Student: The target is a bacterial carbohydrate kinase PfkB domain-containing protein: MKKIETIEDMDKYGKKIIEMGAQNAIVSYGKKGSMFFSKDGHSYISEEIHVNEVVNSVACRDAMISGFIGTLARTSDTLEAYKVAVAAATATAEVLDLPTREEIEKIIPKVVINQFS

The starting antibody Fv, numbered sequentially along each chain, is: VH: EVQLQESGPSLVKPSQTLSLTCSVTGDSVTDYDSSWIRKFPGNKLEYMGYILPSGSTYYHPSLKSRISITRDTSKNQHYLQLSSVTTEDTATYYCANGQGTYWGEGTLVTVSA VL: DIVLTQSPATLSVTPGDSVSLSCRASQSVNRFLHWYQQKSHESPRLLIKYAKILASGIPSRFSGSGSGTDFTLSINSVETEDFGMYFCQQTTSDVRTFGGGTKLEIK

Structure prediction before any mutation:
């Protein structure tokens, strides 16, 4: 698999995942941001995440998935679910343990998401 | 907080190699693409090439035989080398990172006998 | 090479006017078209990324539209600090290219 290094790479990869049958896909670009691909054909991009050092990249990915699935289950709002997922991953990037709900909630209003297509 | 600064000669003779350095502070050169762009007299811009976090390089075809973009991660710098210069290479040279999010101040390089 | 053709070459306006700048690509660049501003003696500044997304810190009077081959940068109510050069740029292929530029000048 070729390394994903650009927004153009993420766009191609995310669209392929949806074409292969996924209903939703989040493609991360490490601490530089992510894209979300919805089953309805829309895509979104999040702002770059500025952290000094990612303590645990696996924990960040797990927090993103958990935030997305939990919020989607509560609200049925995919864009809100993506926003919470980004906030959860951001809060997790600088800690050894899981972030608190309060830490995540402080980040949510700072998350900037733009529709890409 | 991310800052880029070009450094190198302001005058180069024809047929020599132009060598420029971009010094980066506030983030790592391996976090973003690192690019070189130049502005010619007459306000025309040329995207010369770039190096990706992986180390892969991409160059404008008209420059491919003469250009090299490299980096030194320990110094947090990236470099432009342009060989066999002519007076047509006279331009203001910019380094830029993050797909144009961050730019250096630019440095004028004159190629003259 | 993907050629980007900008028009007009020069646009003379009075502050307060609203303007639109055109960029046309020789082949589809999808949404991978970006707009830069460059004032005299300054470095380029990213205004719009991916055709329509406003870059961080850029005033909302700037907006972008289009996809494929035809793109527009709009400035609603030009301010005195907006005069300078405007360039479009594409990243669809490994070879990134700029348009020829539009000069926005005071009437």
């Amino acid at each position: 698999m070729k390394k994903i290094e650009t927004i153009e790479d993420m766009d191609k990869y995310g669209k392929k995942i949806i074409e292969m049958g996924a209903q939703n896909a989040i493609v991360s670009y490490g601490k530089k941001g992510s894209m979300f691909f919805s089953k309805d054909g829309h895509s979104y991009i999040s702002e770059e995440i500025h952290v000094n050092e990612v303590v645990n990249s696996v924990a960040c990915r797990d927090a993103m998935i958990s935030g997305f699935i939990g919020t989607l289950a509560r609200t049925s709002d995919t864009l809100e679910a993506y926003k919470v997922a980004v906030a959860a991953a951001t809060a997790t990037a600088e800690v050894l343990d899981l972030p608190t709900r309060e830490e995540i909630e402080k980040i949510i209003p700072k998350v900037v998401i733009n529709q890409f297509s | 907080e991310v800052q880029l600064q070009e450094s190198g000669p302001s005058l180069v003779k024809p047929s020599q190699t132009l060598s420029l350095t971009c010094s980066v502070t506030g983030d790592s050169v391996t976090d973003y693409d690192s690019s070189w762009i130049r502005k010619f007299p007459g306000n025309k811009l040329e995207y010369m090439g770039y190096i990706l976090p992986s180390g892969s390089t991409y160059y404008h075809p008209s420059l491919k035989s003469r250009i090299s973009i490299t980096r030194d991660t320990s110094k947090n710098q990236h470099y432009l080398q342009l060989s066999s210069v002519t007076t047509e290479d006279t331009a203001t040279y910019y380094c830029a990172n993050g797909q144009g999010t961050y730019w250096g101040e630019g440095t004028l390089v004159t190629v003259s006998a | 090479d993907i050629v980007l053709t900008q028009s007009p070459a020069t646009l003379s306006v009075t502050p307060g006017d609203s303007v639109s700048l055109s960029c046309r690509a020789s082949q589809s660049v999808n949404r991978f078209l970006h707009w830069y501003q460059q004032k005299s003696h300054e470095s380029p500044r990213l205004l719009i990324k991916y055709a329509k997304i406003l870059a961080s810190g850029i005033p909302s009077r700037f907006s972008g539209s289009g996809s494929g081959t035809d793109f527009t940068l709009s400035i609603n109510s030009v301010e005195t600090e907006d005069f300078g050069m405007y360039f479009c740029q594409q990243t669809t292929s490994d070879v990134r290219t700029f348009g020829g530029g539009t000069k926005l000048e005071i009437k």

Tutor: Every structure and outcome here is predicted by computer, with nothing measured in a lab.

Student: What happens with isoleucine in place of light Phe32 and asparagine in place of light Ile53?

Tutor: Computed binding goes down. Neither this design nor the start has a reliable placement on the target, so contacts cannot explain it. The start remains the parent sequence.

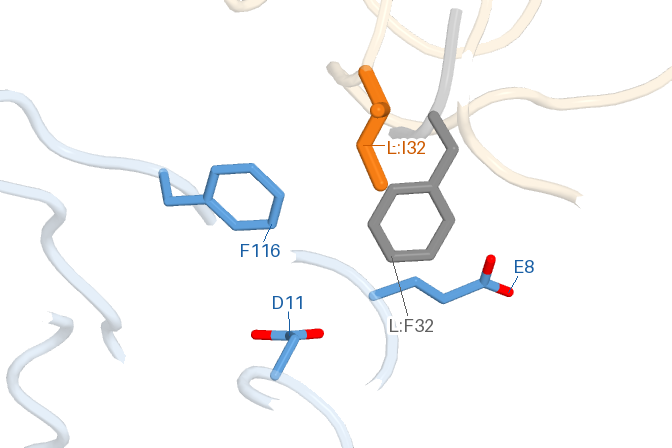
Isoleucine (orange) in place of light Phe32 (gray), with target Glu8, Asp11 and Phe116 (blue). Each close-up shows one of several predicted models, with close polar atoms joined by dashes; the text counts only contacts that most of the models share.

Student: And threonine in place of heavy Asp27, proline in place of heavy Asp31, phenylalanine in place of light Tyr50 and leucine in place of light Ile53?

Tutor: Predicted affinity is lower, again with no dependable interface to interpret.

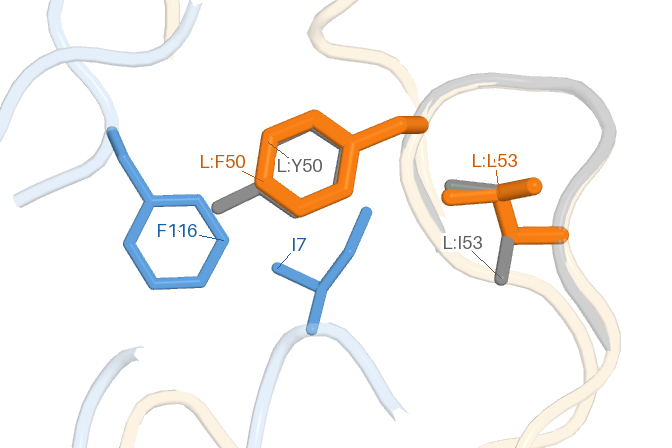
Phenylalanine and leucine at light 50 and 53, with target Ile7 and Phe116, the parent overlaid on the new pose.

Student: What about asparagine in place of heavy Ser56?

Tutor: Computed binding is about the same. One small polar residue replaces another in CDR-H2, the placement stays uncertain, and the parent sequence stands.

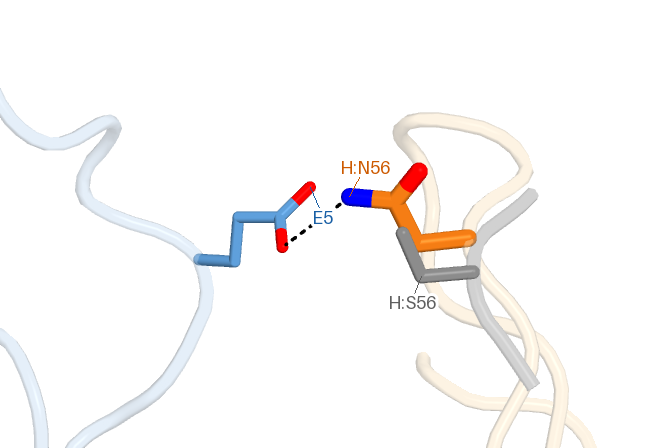
Asparagine in place of heavy Ser56, with target Glu5.

Student: How about serine in place of heavy Tyr32, isoleucine in place of heavy Ser54, arginine in place of light Tyr50 and lysine in place of light Arg96?

Tutor: That design has lower predicted affinity and is dropped. Its docking is too uncertain to suggest why.

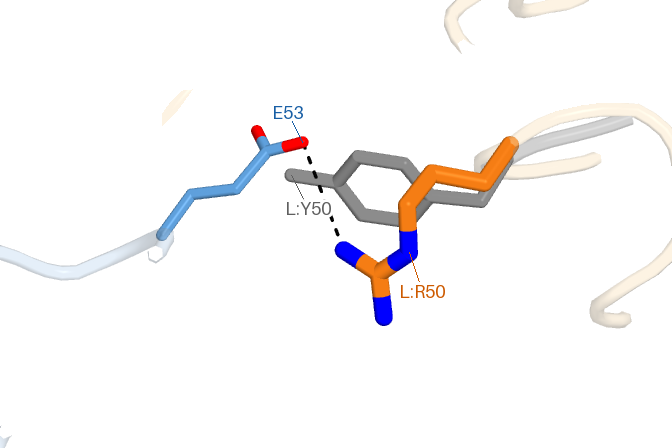
Arginine at light 50, with target Glu53, the parent overlaid on the new pose.

Student: What does histidine in place of light Lys52 do?

Tutor: Computed binding goes up, and a credible pose appears. In CDR-L2, His52 hydrogen-bonds to the backbone of target Gln115 and rests against target Phe116. A compact polar ring can do both, which probably suits this strand better than a long, flexible lysine. This becomes the parent sequence.

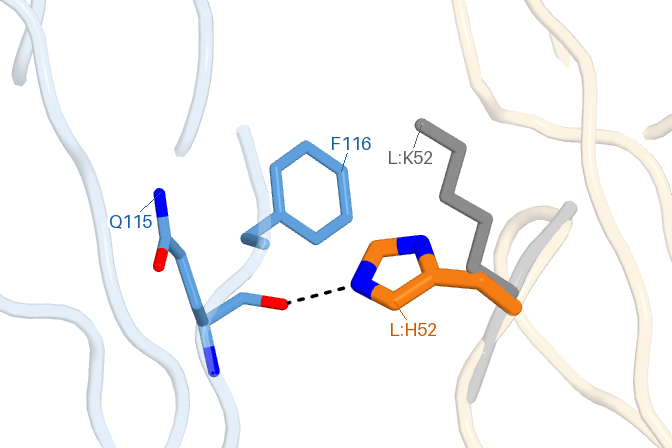
Histidine in place of light Lys52, with target Gln115 and Phe116.

Student: What about aspartate in place of heavy Ser54 and, in the light chain, asparagine in place of Arg31, glycine in place of Lys49 and asparagine in place of Thr91?

Tutor: Predicted affinity is far lower, and the pose becomes unreliable. In the parent sequence, heavy Ser54 and light Thr91 hydrogen-bond to target Glu5 and Glu8, respectively. Light Arg31 bonds to the backbone of target Phe116, and light Lys49, a framework residue, forms a salt bridge with target Glu47. Making the binder more negative near these glutamates plausibly hurts.

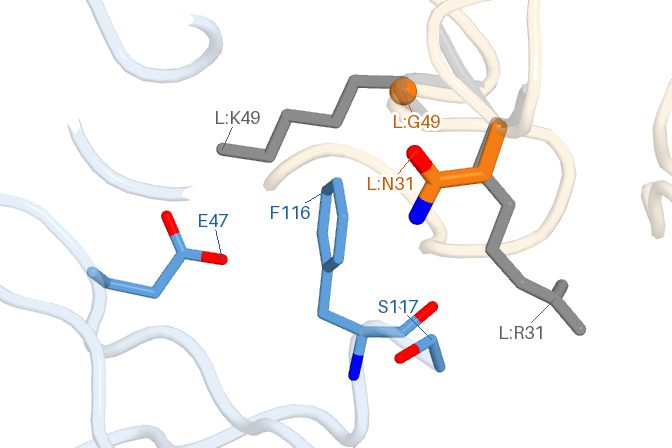
Asparagine and glycine at light 31 and 49, overlaid on the parent's pose, with target Glu47, Phe116 and Ser117.

Student: And lysine in place of heavy Asp31, histidine in place of both heavy Tyr32 and light Phe32, and tyrosine in place of light Thr92?

Tutor: Computed binding goes down sharply, leaving no trustworthy placement. Beforehand, heavy Asp31 pairs with target Lys31, heavy Tyr32 hydrogen-bonds to target Glu48, light Phe32 lies against target Glu8, Asp11 and Phe116, and light Thr92 grazes that Glu8. Lysine facing lysine may repel, but no mutation is isolated.

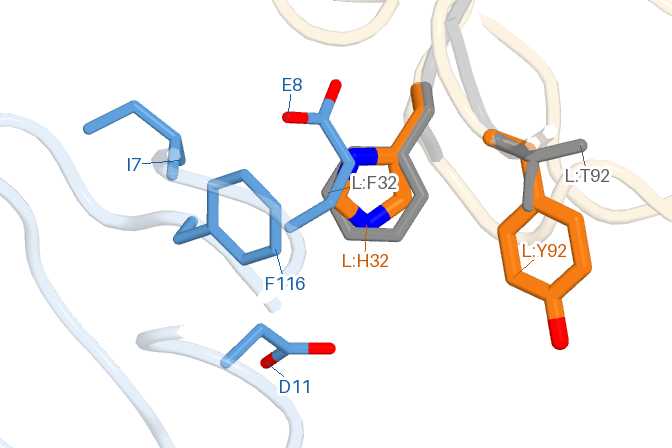
Histidine and tyrosine at light 32 and 92, overlaid on the parent's pose, with target Ile7, Glu8, Asp11 and Phe116.

Student: What about histidine in place of heavy Asp33 alone?

Tutor: Predicted affinity is much lower, and the docking turns uncertain. This CDR-H1 aspartate has no consistent target contact, so contacts do not explain the loss. It might support the loop's shape or the local charge balance.

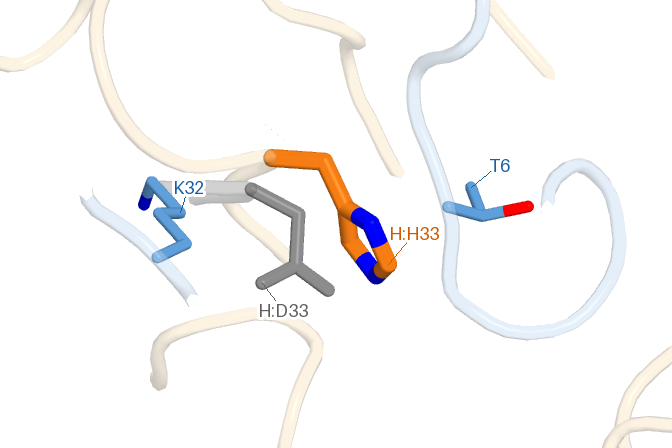
Histidine in place of heavy Asp33, with target Thr6 and Lys32.

Student: How do aspartate in place of light Asn30 and histidine in place of light Phe32 fare?

Tutor: Computed binding goes up, and both CDR-L1 mutations join the parent sequence. Asn30 only brushes target Asp11 and Lys15, whereas Asp30 forms a salt bridge with that lysine despite the nearby negative Asp11. Light His32 gives up the packing against target Phe116 but hydrogen-bonds to Asp11. Heavy Gln99 and light Tyr50 gain hydrogen bonds to target Glu8, while light Arg31 lets go of Phe116. Polar partners seem to suit this charged helix, though the credit cannot be divided.

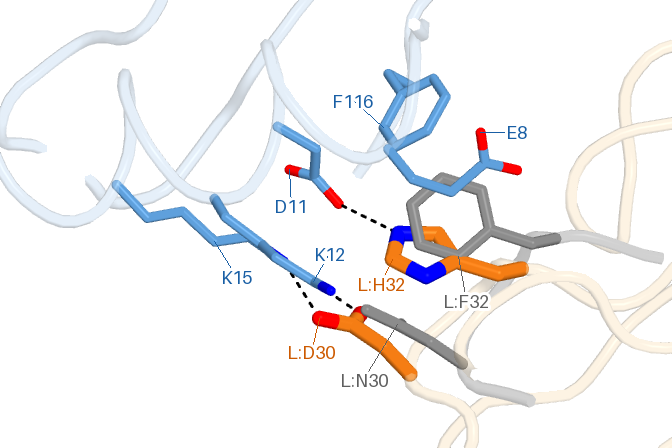
Aspartate and histidine at light 30 and 32, with target Glu8, Asp11, Lys15 and Phe116.

Student: What about leucine in place of heavy Pro53 and, in the light chain, tyrosine in place of His34, glutamine in place of Tyr50 and asparagine in place of Thr91?

Tutor: The design has far lower predicted affinity and no convincing pose. Heavy Pro53 and light His34 make only glancing contacts in the parent sequence, but light Tyr50 and Thr91 both hydrogen-bond to target Glu8. The tyrosine also covers target Ile7 and Phe116, which glutamine would probably do poorly.

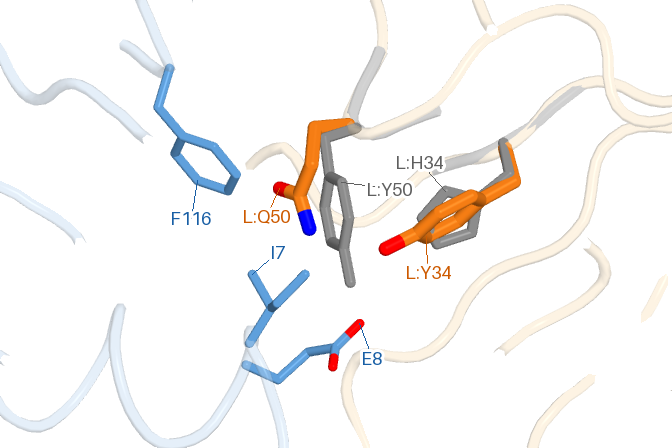
Tyrosine and glutamine at light 34 and 50, overlaid on the parent's pose, with target Ile7, Glu8 and Phe116.

Student: Suppose the heavy chain takes lysine in place of Asp31, arginine in place of Leu52 and tryptophan in place of Pro53, with phenylalanine in place of light Tyr50?

Tutor: Computed binding goes down steeply, and the antibody docks differently. The three heavy positions leave target Glu5, Thr6, Tyr29 and Lys32 for Asp40, Ile113 and Leu79. Light Phe50 still meets target Phe116 but lacks the hydroxyl that bonds to target Glu8. The new contacts apparently do not make up for the old.

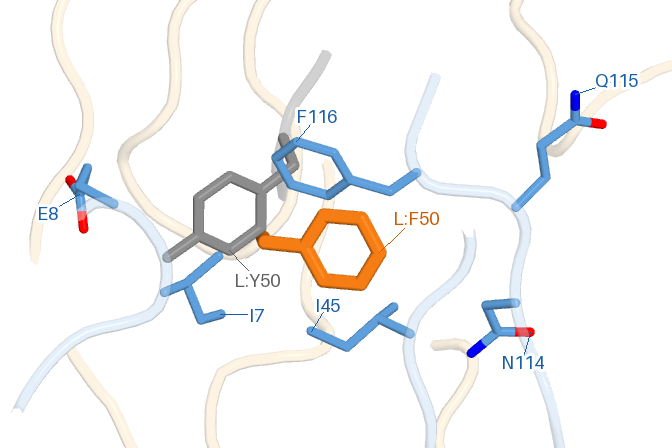
Phenylalanine in place of light Tyr50, with target Ile7, Glu8, Ile45, Asn114 and Phe116.

Student: And tryptophan in place of heavy Ser34, asparagine in place of heavy Ser56, tyrosine in place of light His32 and serine in place of light Thr91?

Tutor: Predicted affinity is higher, and all four carry forward. Light Tyr32 combines histidine's hydrogen bond to target Asp11 with phenylalanine's packing against target Phe116. Light Ser91 keeps the bond to target Glu8, with less packing. Heavy Trp34 makes no lasting contact, and heavy Asn56 skims target Glu5, like the serines they replace. Heavy Ser54 gains a backbone bond to Glu5, while heavy Gln99 loses its bond to Glu8. This design alone cannot show which mutation matters.

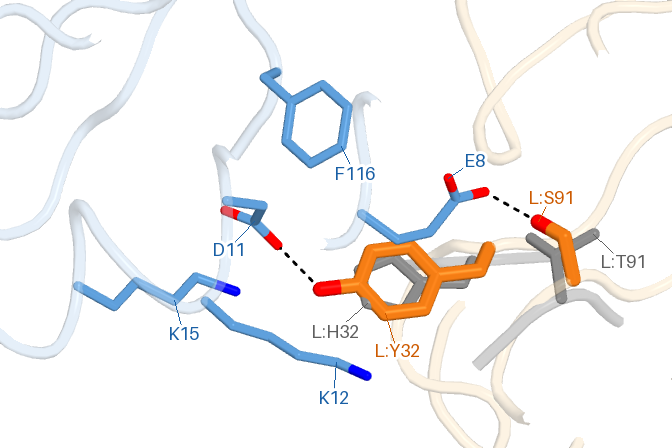
Tyrosine and serine at light 32 and 91, with target Glu8, Asp11 and Phe116.

Student: What about aspartate in place of both heavy Tyr32 and heavy Pro53, histidine in place of heavy Tyr58 and phenylalanine in place of light Tyr32?

Tutor: Computed binding goes down. Heavy Asp53 gains a salt bridge to target Lys32 and a hydrogen bond to target Tyr29, but heavy position 32 loses its hold on target Lys32 and Glu48. Light Phe32 cannot hydrogen-bond to target Asp11, and heavy position 58 stays disengaged. The losses seem to outweigh the gains.

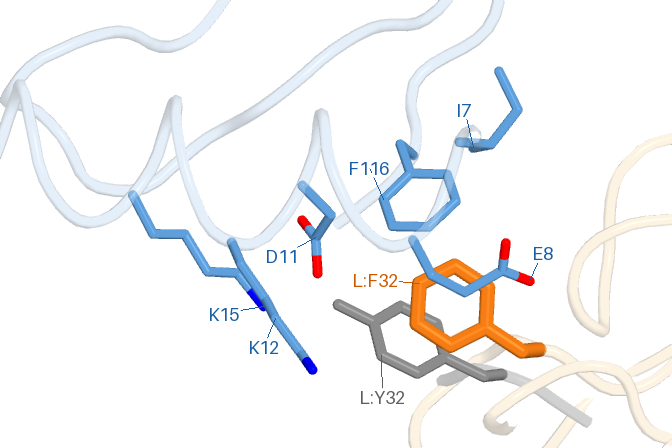
Phenylalanine at light 32, with target Ile7, Glu8, Asp11 and Phe116.

Student: How about glycine in place of light Asp30 with phenylalanine in place of light Tyr32?

Tutor: Predicted affinity is far lower. The ring still packs, but the salt bridge to target Lys15 and the hydrogen bond to target Asp11 both vanish, and light Tyr50 loses target Glu8.

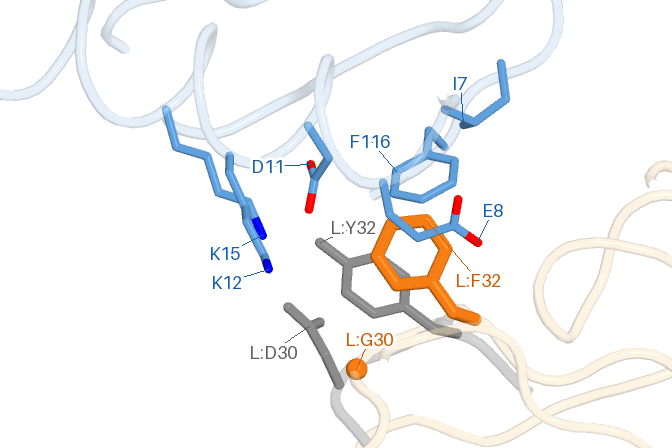
Glycine and phenylalanine at light 30 and 32, with target Glu8, Asp11, Lys15 and Phe116.

Student: And phenylalanine in place of light Tyr32 by itself?

Tutor: Computed binding goes down, which isolates the hydroxyl. The ring keeps its neighbours, but the bond to target Asp11 disappears, as does light Tyr50's hold on target Glu8. The larger drop when glycine accompanies this mutation suggests that light Asp30 contributes too.

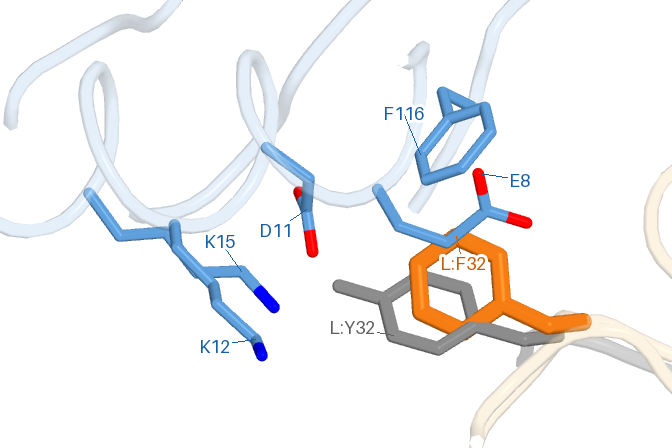
Phenylalanine in place of light Tyr32, with target Glu8, Asp11 and Phe116.

Student: What about glutamate in place of heavy Tyr32 and histidine in place of light Ile53?

Tutor: The pair gives lower predicted affinity. Heavy Glu32 hardly reaches target Lys32 and loses the bond to target Glu48. Light position 53 trades packing against target Asn114 for packing and a backbone bond at target Phe116. Meanwhile, light Tyr32 and His52 lose Phe116, and His52 loses target Gln115, so the new ring may be competing with its neighbours.

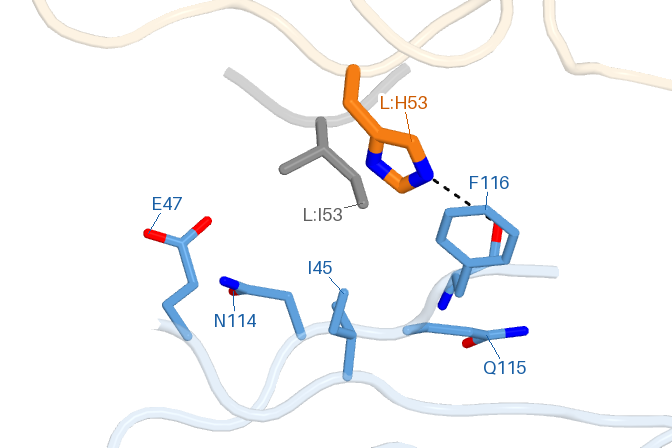
Histidine in place of light Ile53, with target Asn114, Gln115 and Phe116.

Student: And alanine in place of heavy Leu52, tryptophan in place of both heavy Tyr58 and light Tyr32, and isoleucine in place of light Thr92?

Tutor: Computed binding goes down a long way, and the contacts explain little of it. Light Trp32 still bonds to target Asp11, heavy Ala52 and Trp58 both meet target Glu5, and light position 92 still grazes target Lys12. Heavy Asp31 and Ser54 lose backbone bonds and light Tyr50 loses target Ile7, so the altered side-chain sizes may disturb the fit.

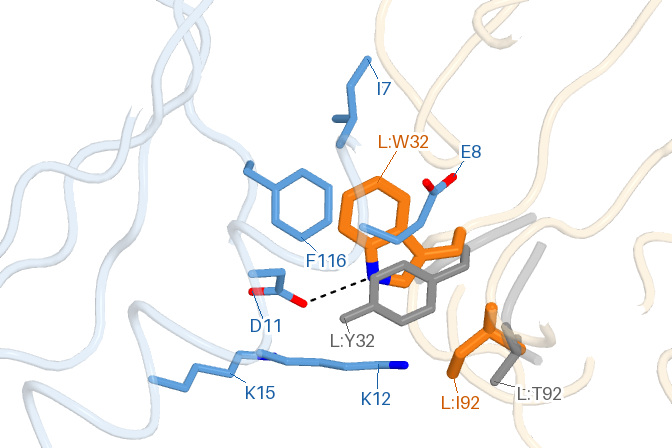
Tryptophan and isoleucine at light 32 and 92, with target Ile7, Glu8, Asp11, Lys12 and Phe116.

Student: Which design is best overall?

Tutor: The one with heavy Trp34 and Asn56 and light Asp30, Tyr32, His52 and Ser91. Its predicted affinity is far higher than the start's, with moderate confidence in the modelled interface. Its sequence is: VH: EVQLQESGPSLVKPSQTLSLTCSVTGDSVTDYDWSWIRKFPGNKLEYMGYILPSGNTYYHPSLKSRISITRDTSKNQHYLQLSSVTTEDTATYYCANGQGTYWGEGTLVTVSA VL: DIVLTQSPATLSVTPGDSVSLSCRASQSVDRYLHWYQQKSHESPRLLIKYAHILASGIPSRFSGSGSGTDFTLSINSVETEDFGMYFCQQSTSDVRTFGGGTKLEIK

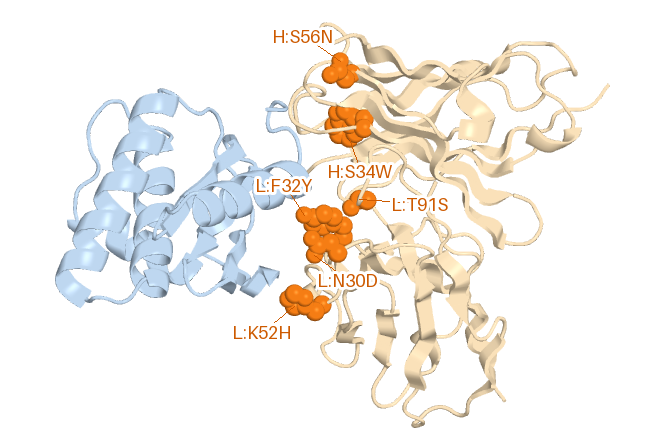
The final complex, with the target pale blue, the binder pale orange and the mutated side chains as orange spheres.

Student: So what does this target want from a binder?

Tutor: The predictions favor light-chain rings that both pack and hydrogen-bond: Tyr32 at target Asp11, Tyr50 at target Glu8 and His52 at the backbone of target Gln115, all touching target Phe116. Single mutations support light Tyr32 and His52, while the evidence for Tyr50 is indirect.

Around them, the models favor an acid at light 30 for target Lys15, a base at light 49 for target Glu47 and a small hydroxyl side chain at light 91 for target Glu8. Heavy Asp31 pairs with target Lys31, heavy Tyr32 engages target Lys32 and Glu48, and heavy Leu52 and Ser54 hold target Glu5.

The predictions argue against removing the hydroxyl of light Tyr32, and against histidine in place of heavy Asp33, despite that aspartate's lack of steady contact. More tentatively, since these mutations come in groups, they disfavor lysine at heavy 31, acids at heavy 32, replacing light Tyr50 and crowding target Phe116 with extra or larger rings.